Client: The target is a protein-tyrosine-phosphatase from Reichenbachiella: MFDWLKPKTNFLEVDLHSHLIPNIDDGVKSWKESLEIIHQLSLMGYKKLITTPHIIQNYYPNKPSDIREKVTELNARVLEEGIPLVVEAGAEYFIDEHFANQVETEEELLTFGDGHILVETPFMNKPLFLEDIIFKLQSRGLKPILAHPERYTYLHDNLELLHSLSTLGLFMQVNISSLTGYYSKEAKKFAKRLIETGNVHFLASDIHNHKHLAEVQKAIKSQLFQKCRQLNLHNSSLY

The starting minibinder is: SLRRLIKLVWQKDLKNWILYKRRHGEGGDAADDDGLSHEEAAAINARLTREINALAVRVAAARARVEEELRRQ

Here is the predicted structure of the unmutated complex.
Amino acid sequence: MFDWLKPKTNFLEVDLHSHLIPNIDDGVKSWKESLEIIHQLSLMGYKKLITTPHIIQNYYPNKPSDIREKVTELNARVLEEGIPLVVEAGAEYFIDEHFANQVETEEELLTFGDGHILVETPFMNKPLFLEDIIFKLQSRGLKPILAHPERYTYLHDNLELLHSLSTLGLFMQVNISSLTGYYSKEAKKFAKRLIETGNVHFLASDIHNHKHLAEVQKAIKSQLFQKCRQLNLHNSSLY
Amino acid sequence: SLRRLIKLVWQKDLKNWILYKRRHGEGGDAADDDGLSHEEAAAINARLTREINALAVRVAAARARVEEELRRQ
């Protein structure tokens, strides 16, 4: 069949990175905003979302129990609206001292799917002990996913580090909007490199608001996103 | 001490993350284009920059002390 005759559409059924719990971080500010975005995601073919509020002890000190309670409420609201989609609780952990201590002391961490945990770093510098923290997460039986590595400027000039992280078995989640350069030309360029080198395991929205939703909807139509149909993405394993 | 150096680096990492998010229109509190004037946002960013620079000076000093202690062993 001729690909140029087909409408460009979303092929992902699971989104693993979003900020859809109101007033808990820098994401949505109301249940109305959350449900409007979720409705649109359902119309795009998504069947499951993992929503991942920030956990940063000294900035967004969210706790797993509170996140789970809010997701229970969100699912009740989604059902009430008749939206055929389920939400799972997750978190986006900032790699900092508190997180490193949680990993070291085997304290509870909010995971999703089959033991996955989403982590992020500073954008402009590698955090201390990154590889050691990843190893310790894995030794606890967890599967760390590095959020949006294409946005980390410290990786752009350090392909040796990228190779080292890949060799450790770290999963990579690229933001869909990086594929059109929404964040920067450099992020788009690095996203293409990750795709070409087989270092993309997940694509995700990272939606905080309606503006981000619109950018994701635009990016889904792009040629680079449609090329990702050829990748062996792990998104469906989270279903 | 080495522990103090590590703490200073972690503090700087968080402030850098916050500043980056604000400068790119992605900051949590600044995600409320909601009430901050351009001048108020610029003032917050300037304060964060000063805090980061002060932490960078403290990190450099602490690193030098750790290196000196290691040479004495």

Consultant: All structures and binding effects discussed here are computed predictions, not measurements.

Client: Does W10A+E26D strengthen or weaken the complex?

Consultant: It is predicted to weaken it greatly, so the start remains the baseline. There, binder W10 in helix 1 lies against target I95 to E97 and P127 to F129, while loop residue E26 forms a salt bridge with target R151. Both side chains shrink, but the candidate cannot be placed reliably, so contacts cannot apportion the blame.

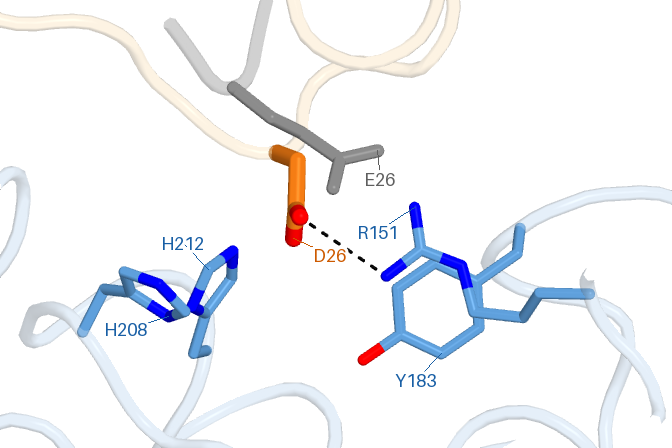
E26D is shown near target R151 and Y183, with the old side chain gray, the new one orange and target residues blue. These views use one predicted model apiece and draw its polar contacts as dashes; only those that persist from model to model count as bonds in the text.

Client: Does D13T+A31K favour or disfavour binding?

Consultant: It favours predicted binding and becomes the baseline. In helix 1, T13 keeps the aspartate's contact with target P122 but loses its hydrogen bond to N125. Loop position 31 makes no lasting contact either way. Helix 2 gains contacts with target M124, N125 and F129, although binder W10 leaves F129. An uncharged residue may suit the site beside P122, but neither change is tested alone.

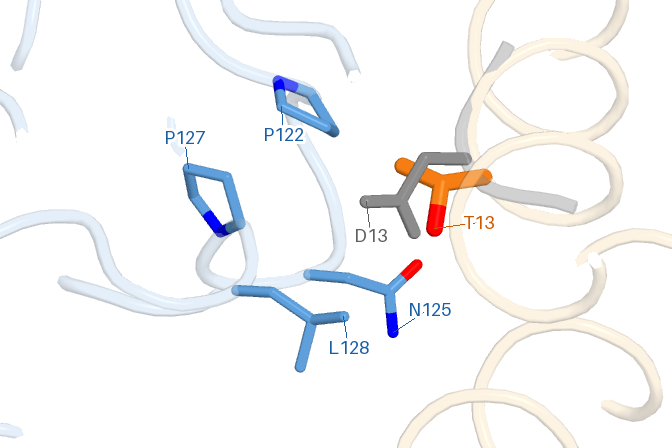
D13T is shown with target P122 and N125.

Client: Give a verdict on G28Q+N45R: tighter, looser or the same?

Consultant: About the same, as modelled, so the baseline stays. The binder's loop position 28 has no stable partner before or after. In helix 2, R45 rests against target M124 as asparagine did, and its charge finds no new pairing.

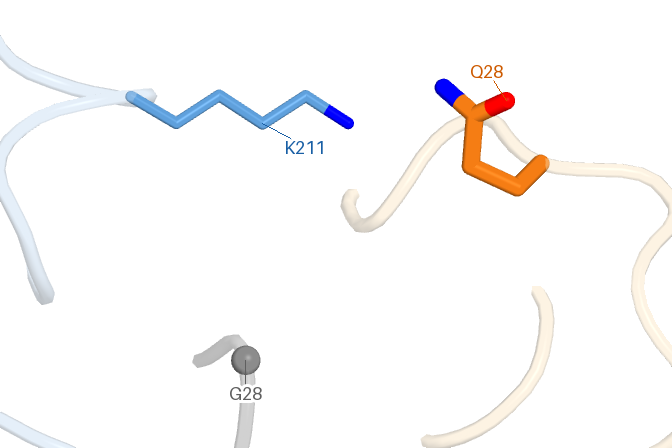
G28Q is shown near target K211, with the old binder laid onto the new pose.

Client: Does binding get worse or better with N53Y+R63I?

Consultant: Far worse, the predictions say. In the baseline's helix 2, N53 hydrogen-bonds to target N125, while R63 touches target F129 and pairs with D132. Tyrosine may be too bulky and isoleucine cannot form a salt bridge, but no dependable bound arrangement emerges to check either idea.

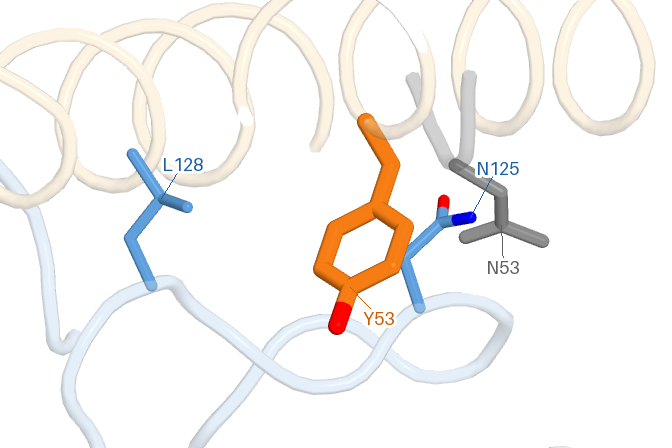
N53Y is shown near target N125 and L128, with the candidate laid onto the earlier design's pose.

Client: Does K31A+N53D hold onto the target as well as the baseline?

Consultant: Yes, and it is expected to hold better, so both changes carry forward. The binder's position 31 returns to alanine, still without a steady partner. D53 keeps the hydrogen bond to target N125. A carboxylate may accept that bond more strongly than an amide, though the contacts don't establish which change helps.

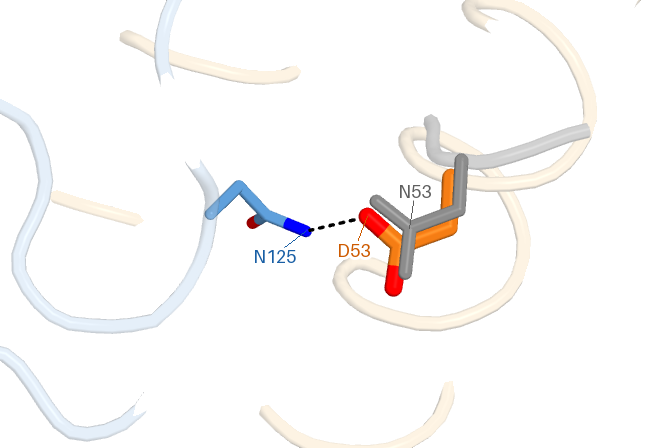
N53D is shown with target N125.

Client: Is binding increased, decreased or unchanged with I18W+Y20M?

Consultant: Decreased, by prediction. In helix 1, W18 reaches target Y60 as well as Y59, and M20 keeps the tyrosine's contacts with target F123 and M124. However, binder W17 loses target H54 and Y59 while gaining P122. The added bulk may displace W17, or methionine may fit less well than an aromatic ring.

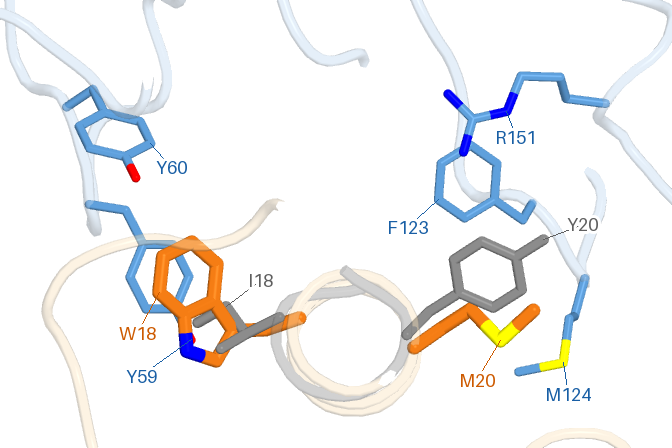
I18W and Y20M are shown with target Y59, Y60, F123 and M124.

Client: Does K7H+W10K strengthen or weaken the complex?

Consultant: Neither, as computed, and the baseline stands. Binder position 7 loses its salt bridge to target E97, and K10 retains only target D96 from the tryptophan's broad patch. Binder I6 picks up E97. Those lost contacts apparently matter less than their extent suggests.

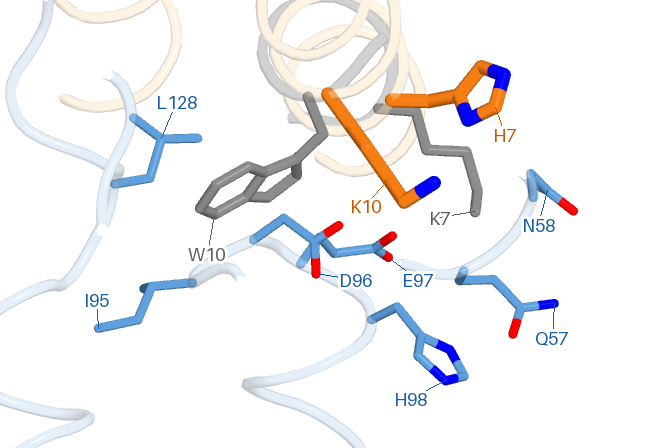
K7H and W10K are shown with target D96, E97 and L128.

Client: Does I18V+V59M favour or disfavour binding?

Consultant: It disfavours binding in the model. The smaller V18 still meets target Y59. In helix 2, V59 touched target L128 and F129, whereas M59 keeps only L128, and binder R63 also loses F129. The longer methionine may disturb this hydrophobic patch, though V18 could contribute.

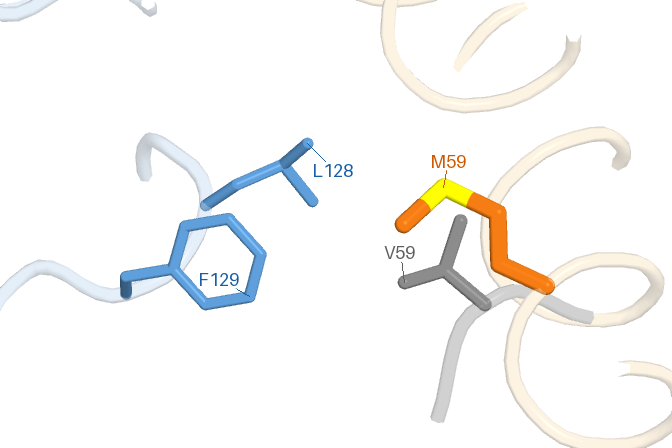
V59M is shown with target L128 and F129.

Client: What is the verdict on T13I+N16V: tighter, looser or the same?

Consultant: Much looser, according to the prediction. Binder T13 sits against target F94 and P122; I13 trades F94 for N125. V16 loses the asparagine's faint contact with target M124 and N125. The binder shifts, its I6 and V9 leaving target F129 and L128 respectively. Isoleucine may be too large here, but the changes aren't separated.

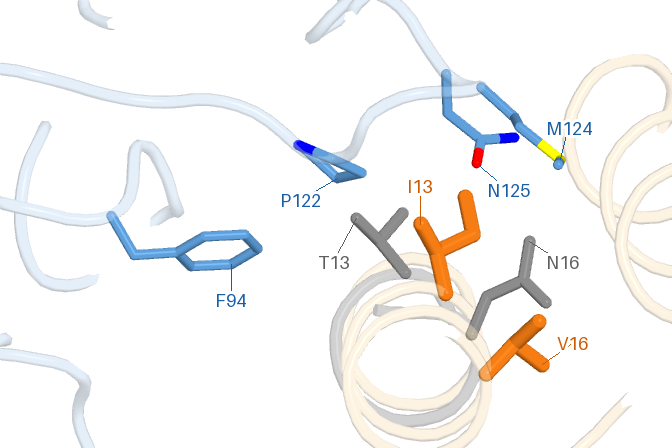
T13I and N16V are shown with target F94, P122, M124 and N125.

Client: Is binding worse or better with W10D+T49Q?

Consultant: Most likely neither, going by the predictions, so it isn't adopted. D10 exchanges broad packing for a hydrogen bond to target E97's backbone, close to that residue's like charge. In helix 2, Q49 touches target M124 and N125 but loses the threonine's backbone hydrogen bond to N125. Binder K7 and D53 lose their polar links too; new contacts from binder I6 and L14 may compensate.

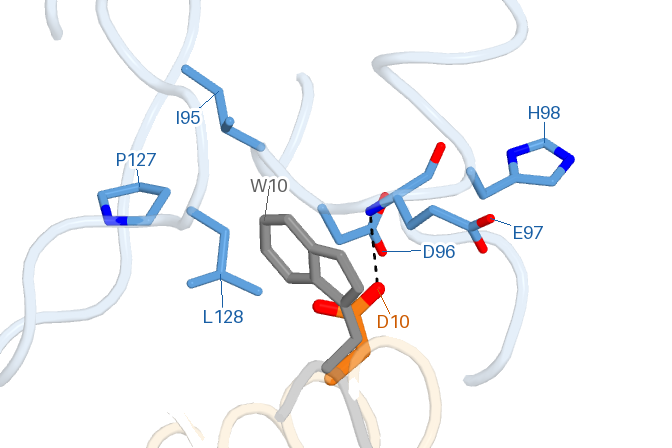
W10D is shown with target D96, E97 and L128.

Client: Does W10S+R23L still hold on as well as before?

Consultant: Yes, and its modelled hold is better, making it the baseline. S10 only grazes target E97, and position 23 in helix 1 has no lasting contact either way. Binder I6 gains target E97 and binder W17 gains target Y60, while binder N45 leaves target M124. A small polar residue may let the helix settle, but the contacts don't clearly explain the gain.

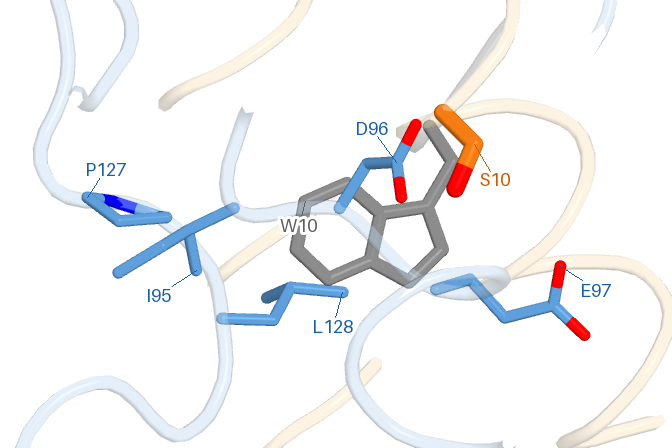
W10S is shown with target I95, E97 and L128.

Client: Classify binding with E26D+T49Q: increased, decreased or unchanged?

Consultant: Predicted binding is decreased. The binder's D26 still pairs with target R151, and Q49 still touches target M124 and bonds to N125. Yet binder D53 loses its bond to N125, and binder T13 and W17 lose target F94 and Y60 respectively. Glutamine may compete for N125, or the shorter acid may tug the loop.

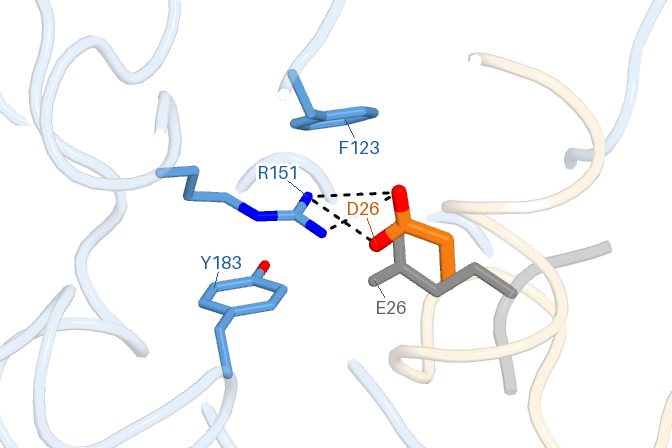
E26D is shown with target F123, R151 and Y183.

Client: Does T13N+N16E strengthen or weaken the complex?

Consultant: It weakens the modelled complex greatly. Binder N13 keeps target P122 but loses F94. E16 replaces a glancing contact with hydrogen bonds to the target backbone at F123 and M124, while binder T49 and I52 lose their hold on target M124 and N125. Those new bonds may come at helix 2's expense.

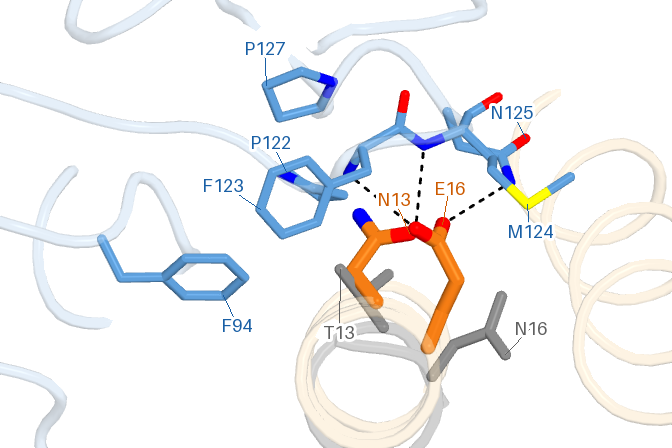
T13N and N16E are shown with target F94, P122, F123 and M124.

Client: Does I18P+T49Q favour or disfavour binding?

Consultant: It is expected to disfavour it. P18 still touches target Y59, while Q49 keeps target M124 but loses the backbone bond to N125. Binder I6, V9 and T13 each lose a contact, despite gains further along the chain. Proline may distort helix 1, though its effect isn't isolated.

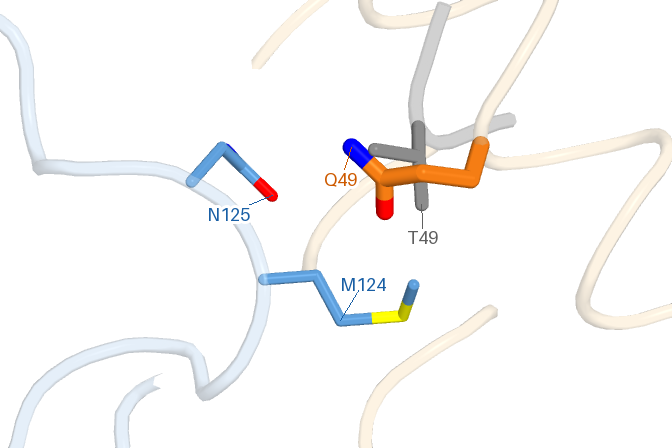
T49Q is shown with target M124 and N125.

Client: And I18T+I52V: tighter, looser or the same?

Consultant: About the same by computation, so the baseline stays. Binder T18 still meets target Y59 and binder V52 still meets target N125, although T13 slips off target F94. These smaller side chains seem sufficient.

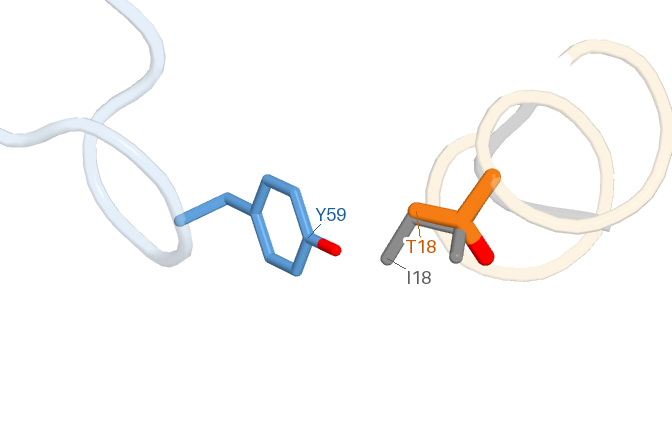
I18T is shown with target Y59.

Client: Which design comes out best overall?

Consultant: The one carrying W10S+D13T+R23L+N53D, predicted to bind far better than the start, with a confidently modelled interface: SLRRLIKLVSQKTLKNWILYKRLHGEGGDAADDDGLSHEEAAAINARLTREIDALAVRVAAARARVEEELRRQ

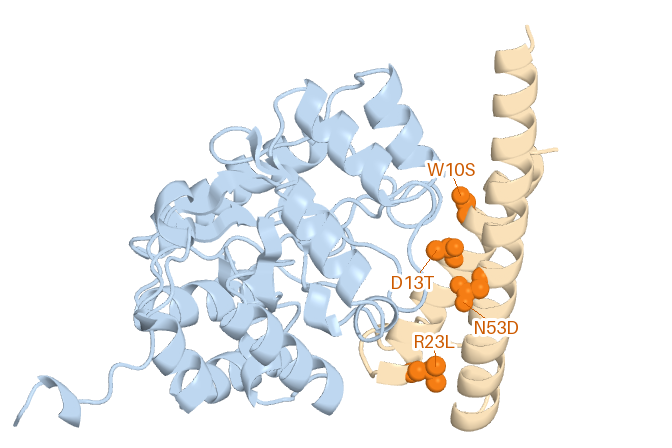
The whole final complex is shown with the target pale blue, the binder pale orange and side chains that differ from the start as orange spheres.

Client: What does this target want from a binder?

Consultant: The predictions favour a largely hydrophobic face on helix 1. Binder W17, never varied, sits among target H54, I56, Y59, Y60, F94, E120 and F123. Binder I6 and V9 cover target L128, L14 and I18 meet target Y59, and aromatic Y20 lies against target F123 and M124. Small, neutral threonine appears to suit binder position 13, and position 10 needs no large ring.

On helix 2, they favour T49, I52 and D53 around target N125, with compact V59 against target L128 and F129. Complementary charges complete the interface: binder K21, E26 and R63 pair with target D26, R151 and D132 respectively.

Because changes come in pairs, the warnings are tentative. Predicted binding suffers most with W10A+E26D, with N53Y+R63I, and when binder T13 and N16 are replaced together. It also falls in candidates with tryptophan or proline at 18, methionine at 20 or 59, or the shorter acid at 26. Avoid adding contacts that displace those already around binder W17 and target N125.